Client: My target is an Hpt domain-containing protein from the Bacteroidota/Chlorobiota group: MNKNPKILKLIDEERIVSNFNVDGNVDKEFVGEILNVYVTDIPIMIKELETAFENKDAAILKFYAHKLSGNLLNLGCESLVELCRSIETSIKKNDFNPEVSLLIFELKKSITRLVNELFELKEKYPVSRNNQ

My starting design is a 64-residue minibinder: MARRFDFPSDEARYDFAQAILKIFWQYLPSGEPPPDSIEDLSEEQLERLKDYLRKRNIDFDFLR

This is the structural model for those sequences.
């Protein structure tokens, strides 16, 4: 049942593309520019989230979990959004228990896959300027 | 007819607006870093952002 590779995809490409589709005409360059923002920002945010957890800084941890979930919502990554929200909920009372550590570990693994998916998706939406 | 975005939450809308600001800023001949948020744009900068979005056929209600 869960052997279908499409079930393992994190990014909902249709979610992203539909926002830039006017009667079948997709602004592919703009899609690429959005993807460039996310591929740059997401690795930074996960690193900041991890650092905040190590420092037991609940406010900063919740901030980056929340900020990352906004990115993930726009990418249609429903499972990762739920993971970020679980982290936020668990930290609400400064409770840095082992369950939160597991949630962060799973998030980091999934973010690695997400970044790989973002690089693959960018190949379909090249940007003339290549804003690195 | 401009494309209106359908956001699942205010969270997603705000995040999208911030991403748009980063993209738009690279088209300015400024050399200065972008402000932290849309609210920090001058009236002139905001109108230029709206003009940019109009040219891309994008409704800018999400900037509210």
């Amino acid at each position: 049942m869960n052997k279908n590779p499409k079930i393992l995809k994190l990014i909902d490409e249709e979610r992203i593309v539909s926002n830039f589709n006017v009667d079948g005409n997709v602004d592919k360059e703009f899609v690429g520019e959005i993807l460039n923002v996310y591929v740059t920002d997401i690795p930074i945010m996960i690193k900041e989230l991890e650092t905040a957890f190590e420092n037991k800084d609940a406010a900063i941890l919740k901030f980056y979990a929340h900020k990352l979930s906004g990115n993930l919502l726009n990418l249609g990554c429903e499972s990762l959004v739920e993971l970020c929200r679980s982290i936020e909920t668990s930290i609400k009372k400064n409770d840095f228990n082992p369950e939160v550590s597991l949630l962060i570990f799973e998030l980091k693994k999934s973010i690695t896959r997400l970044v790989n998916e973002l690089f693959e998706l960018k190949e379909k939406y090249p940007v003339s300027r290549n804003n690195q | 007819m401009a494309r209106r975005f359908d956001f699942p939450s205010d969270e997603a809308r705000y995040d999208f607006a911030q991403a748009i600001l980063k993209i738009f800023w690279q088209y300015l001949p400024s050399g200065e870093p972008p402000p932290d948020s849309i609210e920090d744009l001058s009236e002139e900068q905001l109108e230029r952002l709206k003009d940019y979005l109009r040219k891309r056929n994008i409704d800018f209600d999400f900037l509210r």

How does it sit?

Consultant: Every structure and binding effect here is computed, not measured. The binder's first helix runs from target His66 and Leu73, past Gly70 and Asn71, to Phe30, Ile34 and Val37. Its opening loop lies along target Ser18 to Val22, and its second helix also reaches target Phe30.

Client: What does D15T+I23K do? Binder Asp15 hydrogen-bonds to target Tyr38, Asn71 and Asn74, while Ile23 rests against target Phe30, Glu33, Ile34 and Val37.

Consultant: This mutant is computed to be unfavorable, and it has no reliable placement. A charged lysine may suit that largely nonpolar patch poorly, though either change could be responsible.

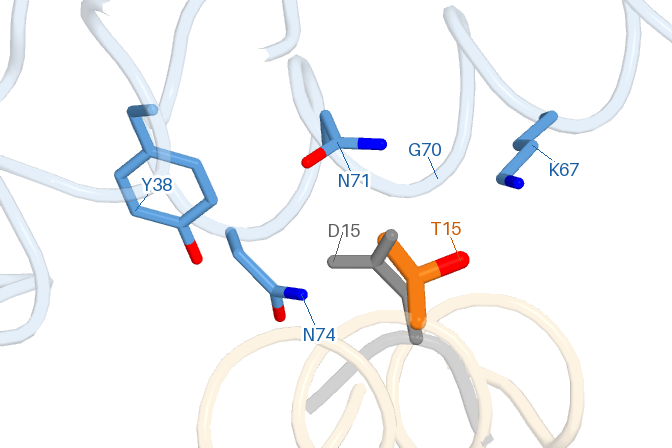
D15T beside target Tyr38, Asn71 and Asn74, with the old side chain gray, the new one orange and target residues blue. Here and below, any dashes link polar atoms that lie close in one sampled model; a bond that most other predictions lack is treated as absent in the text.

Client: And R3H+I23Y? Binder Arg3 hydrogen-bonds to the target's Ser18 backbone and touches its Val22; Ile23 occupies the patch around target Phe30.

Consultant: The pair is computed to be unfavorable. Its position on the target is uncertain, but tyrosine may be too bulky for the isoleucine's space.

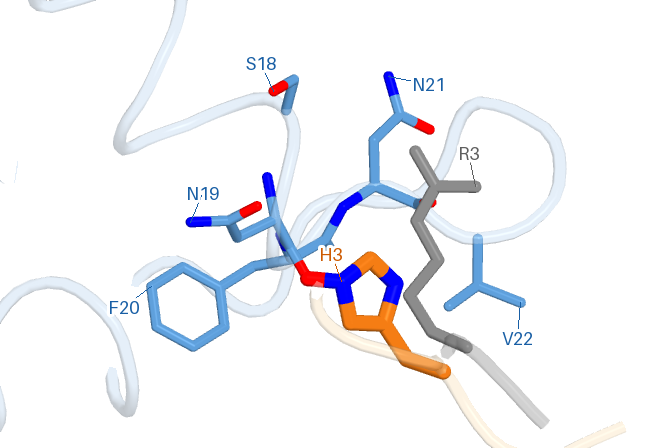
R3H with target Ser18 through Val22.

Client: What about Q26N+Y27Q? Binder Gln26 grazes target Glu33 and Asn131, and Tyr27 hydrogen-bonds to that glutamate.

Consultant: It is computed to be neutral, so the start remains the running best. Asn26 only brushes target Arg129, and Gln27 target Glu33, suggesting that the tyrosine's hydrogen bond is dispensable.

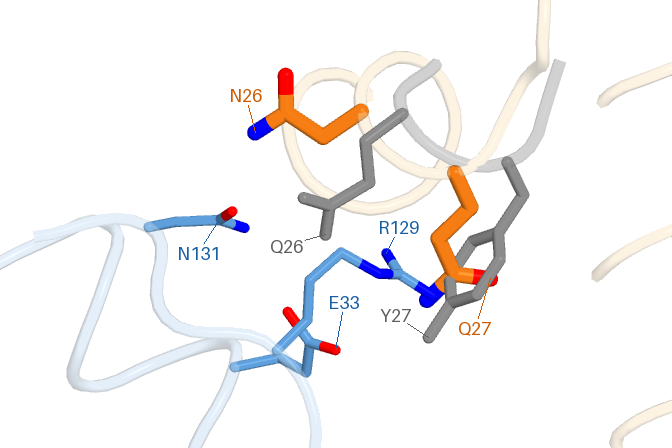
Q26N+Y27Q near target Glu33, Arg129 and Asn131.

Client: How does A12R+D15K fare? Binder Ala12 touches target Leu73 and bonds through its backbone to target Asn74, while Asp15 lies over target Gly70 and Asn71.

Consultant: These changes are computed to be unfavorable, and no dependable pose emerges. Long, positive side chains probably crowd a spot where the helix approaches the target closely.

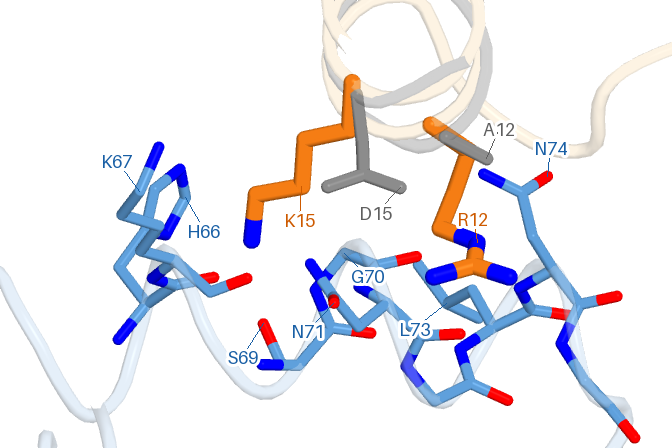
A12R+D15K laid onto the earlier design's pose, near target Gly70, Asn71, Leu73 and Asn74.

Client: And P8D+I23Y? Binder Pro8 skims target Arg15 and Leu73, and Ile23 nestles among target Phe30, Ile34 and Val37.

Consultant: That is computed to be unfavorable, with the binding arrangement unresolved. Both mutants containing I23Y fare poorly, which casts suspicion on the tyrosine without isolating it.

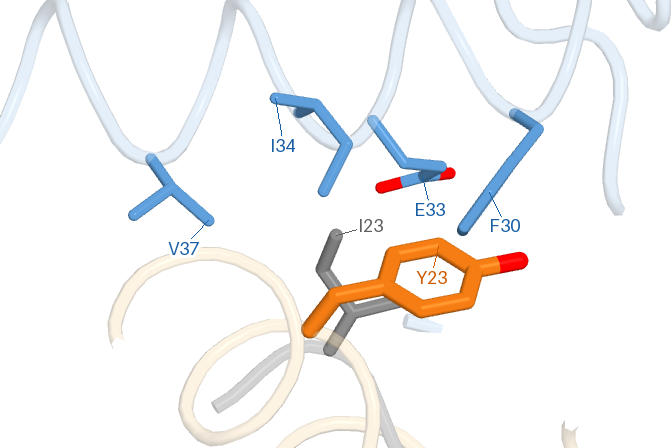
I23Y amid target Phe30, Glu33, Ile34 and Val37.

Client: What happens with K55S+R56K? Binder Lys55 has no lasting contact, while Arg56 forms salt bridges with target Asp27 and Glu33 and leans on target Phe30.

Consultant: The computed effect is neutral, and neither change is kept. Lys56 still meets target Phe30 but lacks the salt bridges, so they seem to add little.

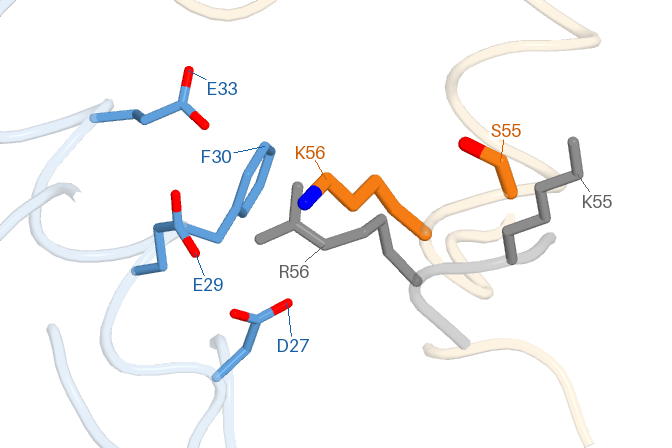
K55S+R56K near target Asp27, Phe30 and Glu33.

Client: And R3K+P8V? Binder Arg3 meets target Ser18 and Val22, and Pro8 only just reaches target Arg15 and Leu73.

Consultant: It is computed to make no real difference, so the running best stands. Lys3 preserves the arginine's contacts, and Val8 settles against target Leu73 without evident benefit.

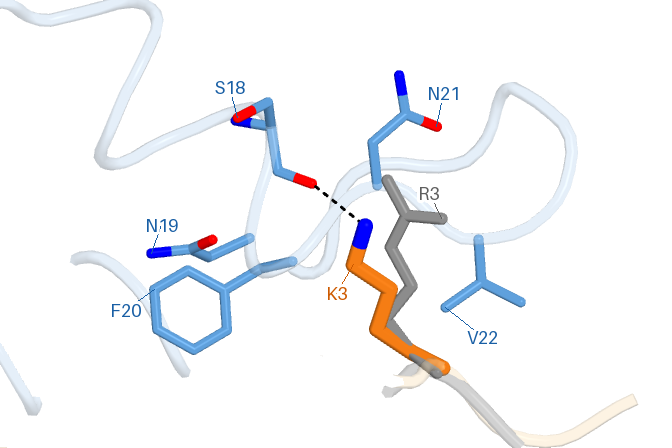
R3K beside target Ser18, Asn19 and Val22.

Client: What of Y52I+R56H? Both original binder residues touch target Phe30, and Arg56 also has its salt bridges.

Consultant: This too is computed to be neutral and is set aside. Neither new residue holds a contact, and binder Tyr27 loses its bond to target Glu33. These second-helix contacts appear secondary.

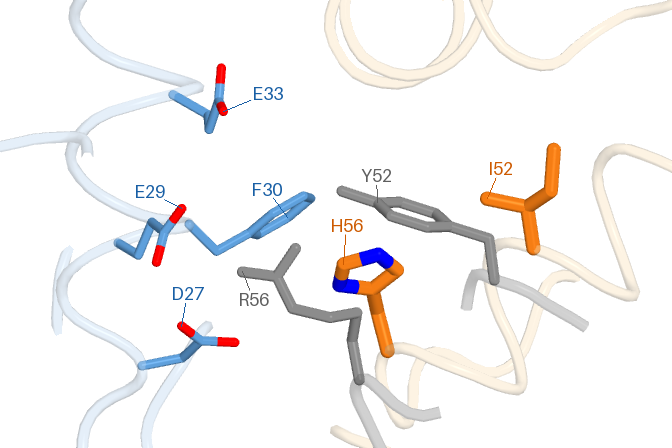
Y52I+R56H with target Asp27, Phe30 and Glu33.

Client: How about A12W+I23L? Binder Ala12 sits by target Leu73 and Asn74, and Ile23 in the target's Phe30 patch.

Consultant: The combination is computed to be unfavorable and cannot be placed with confidence. Tryptophan may overfill the alanine's space, and leucine's different branching could also matter.

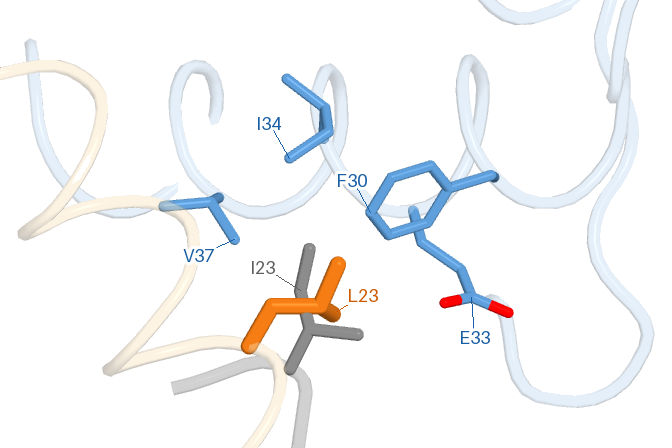
I23L among target Phe30, Glu33, Ile34 and Val37.

Client: And I23E+Y27L? Binder Ile23 fills that same patch, and Tyr27 bonds to target Glu33.

Consultant: Together they are computed to be unfavorable. With no trustworthy pose, I can only infer that glutamate is poorly suited to nonpolar neighbors and the like charge of target Glu33.

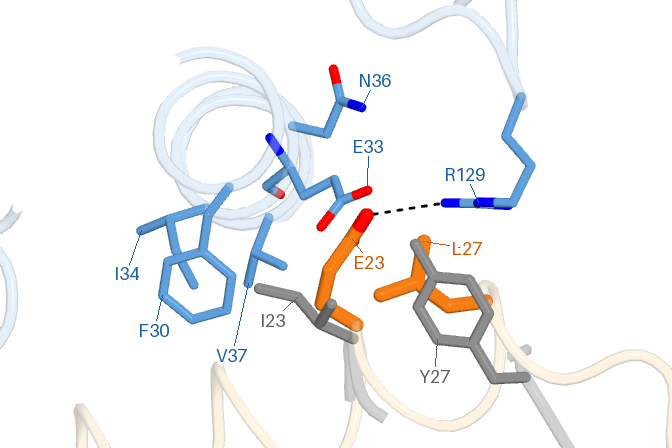
I23E+Y27L near target Phe30, Glu33, Val37 and Arg129.

Client: What does E11D+A19V do? Binder Glu11 hydrogen-bonds to target His66 and Ser69, touches Leu73 and forms a salt bridge with Arg85. Binder Ala19 hardly reaches target Ile34 and Val37.

Consultant: This mutant is computed to be favorable and becomes the running best. Val19 fits against target Ile34, Val37 and Tyr38, and binder Ile58 gains target Phe20. Asp11 keeps only the bond to target His66. Binder Asp15 loses its bonds to target Asn71 and Asn74, and Arg56 its bridge to target Glu33. Better nonpolar filling plausibly outweighs those polar losses, though the changes are not separated.

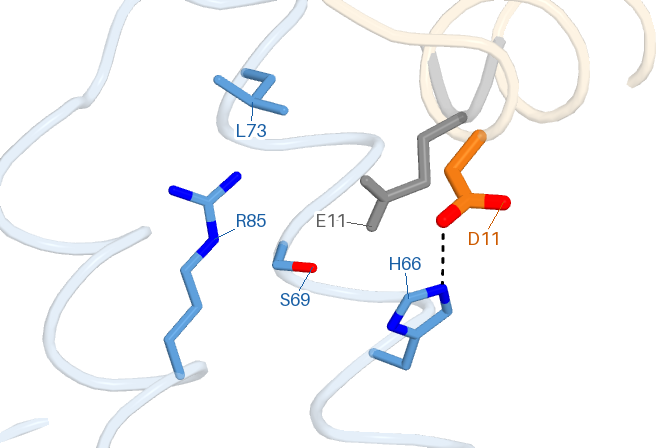
E11D beside target His66, Ser69, Leu73 and Arg85.

Client: From there, what about F5L+D11Q? Binder Phe5 lies against target Asn19 and Phe20, and Asp11 bonds to target His66.

Consultant: The pair is computed to be favorable, and both changes carry forward. Leu5 retains the phenylalanine's contacts, and the backbone of binder Asp6 gains a bond to target Asn19. Gln11 hydrogen-bonds to the target's His66 backbone and Ser69, and touches its Gly70. Glutamine's longer reach may help, as may a better-seated loop.

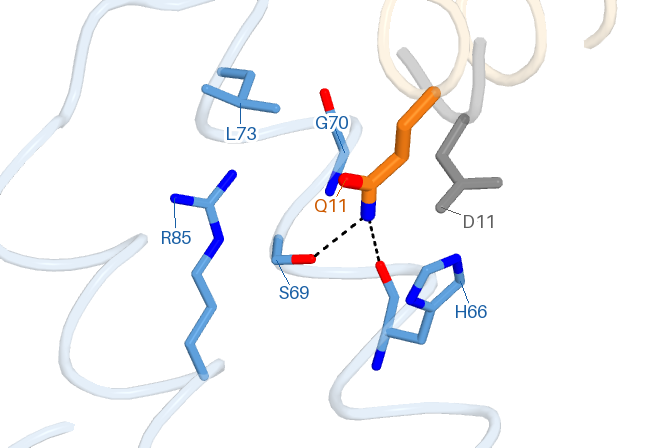
D11Q with target His66, Ser69 and Gly70.

Client: And L5F+I23L? Binder Leu5 touches target Asn19 and Phe20; Ile23 touches target Phe30, Glu33, Ile34 and Val37.

Consultant: It is computed to be strongly unfavorable. Both new residues keep the same partners, so the contacts don't explain it. Isoleucine's exact shape may matter, but the restored phenylalanine could contribute.

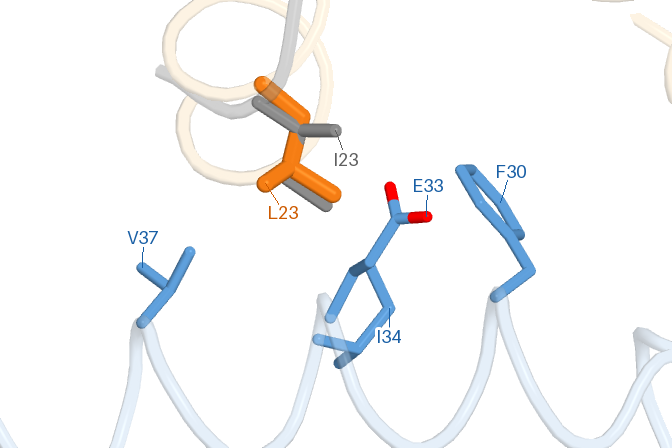
I23L against target Phe30, Glu33, Ile34 and Val37.

Client: How does R4Y+I23H fare? Binder Arg4 grazes target Asn19, and Ile23 sits in the target's Phe30 patch.

Consultant: By a wide margin, it is computed to be unfavorable. Tyr4 has no persistent partner, and His23 merely brushes target Val37. Binder Lys22 also stops resting on that valine, and Tyr27 on target Arg129. Lost nonpolar packing at position 23 is the likeliest cause.

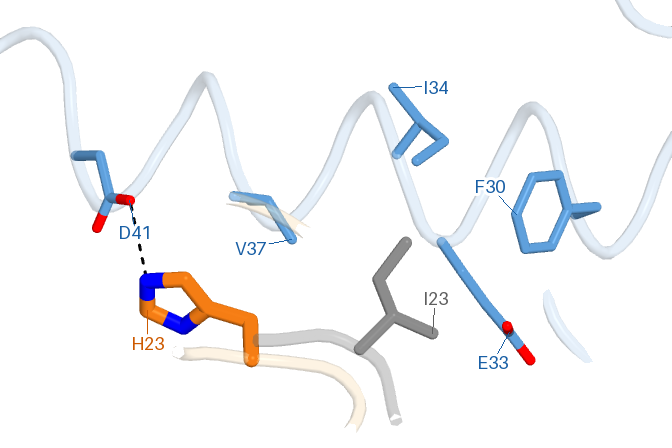
I23H near target Phe30, Ile34 and Val37.

Client: What about A12V+F16Y? Binder Ala12 meets target Leu73 and Asn74, and Phe16 lies against target Phe20 and Ile34.

Consultant: The computed effect is strongly unfavorable. Val12 keeps target Leu73 but loses the backbone bond to Asn74. Tyr16 keeps target Phe20 but trades Ile34 for Asn74, and binder Asp6 loses its bond to target Asn19. Extra bulk at either position may shift the helix.

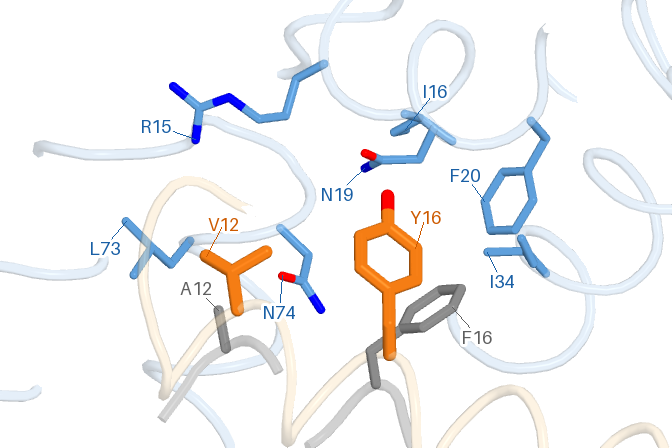
A12V+F16Y with target Phe20, Ile34, Leu73 and Asn74.

Client: And D15S+Y27F? Binder Asp15 now only touches target Gly70, while Tyr27 hydrogen-bonds to target Glu33 and Arg129 and rests on the latter.

Consultant: This mutant is computed to be favorable and takes over as the running best. Ser15 hydrogen-bonds to the backbone of target Gly70 and Asn71, and to that asparagine's side chain. Phe27 has no stable contact. Binder Gln11 gains target Leu73 and Gln26 bonds to target Glu33, while Ile58 leaves target Phe20. A small hydroxyl probably suits the close approach at position 15, though Y27F may share the credit.

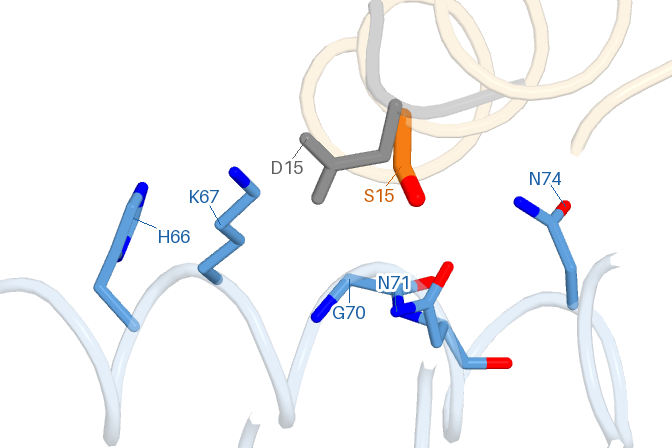
D15S beside target Gly70, Asn71 and Asn74.

Client: Which design is best overall?

Consultant: The one carrying F5L+E11Q+D15S+A19V+Y27F, which is computed to be far more favorable than the start and has a confidently predicted interface: MARRLDFPSDQARYSFAQVILKIFWQFLPSGEPPPDSIEDLSEEQLERLKDYLRKRNIDFDFLR

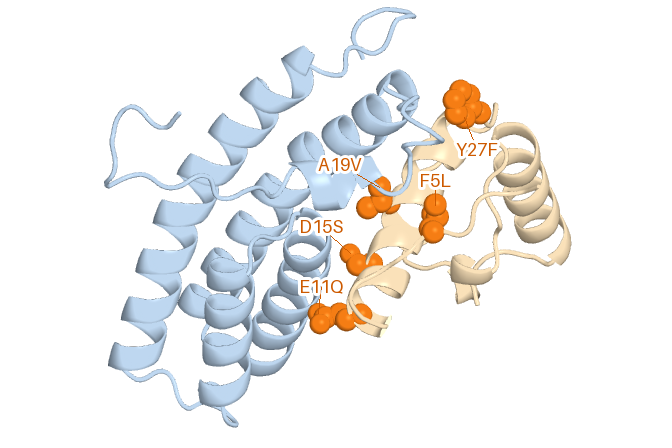
The final complex, with the target pale blue, the binder pale orange and side chains that differ from the start as orange spheres.

Client: So what does this target want from a binder?

Consultant: The predictions favor an interface carried by the binder's first helix. Its nonpolar Phe16, Val19, Ile20 and Ile23 cover target Phe20, Phe30, Ile34, Val37 and Tyr38, with binder Lys22 pairing with target Asp41. Facing target His66 to Asn74, they favor a long, neutral hydrogen-bonder at binder position 11, a tiny residue at 12 and a small hydroxyl at 15. In the binder's loop, leucine at 5 suits target Asn19 and Phe20, while positions 27, 52 and 56 appear tolerant.

Because the changes come in pairs, these single-position preferences are inferences. The predictions argue against added bulk at binder position 12, lysine at 15, tyrosine at 16 and, most consistently, replacing Ile23, even with leucine.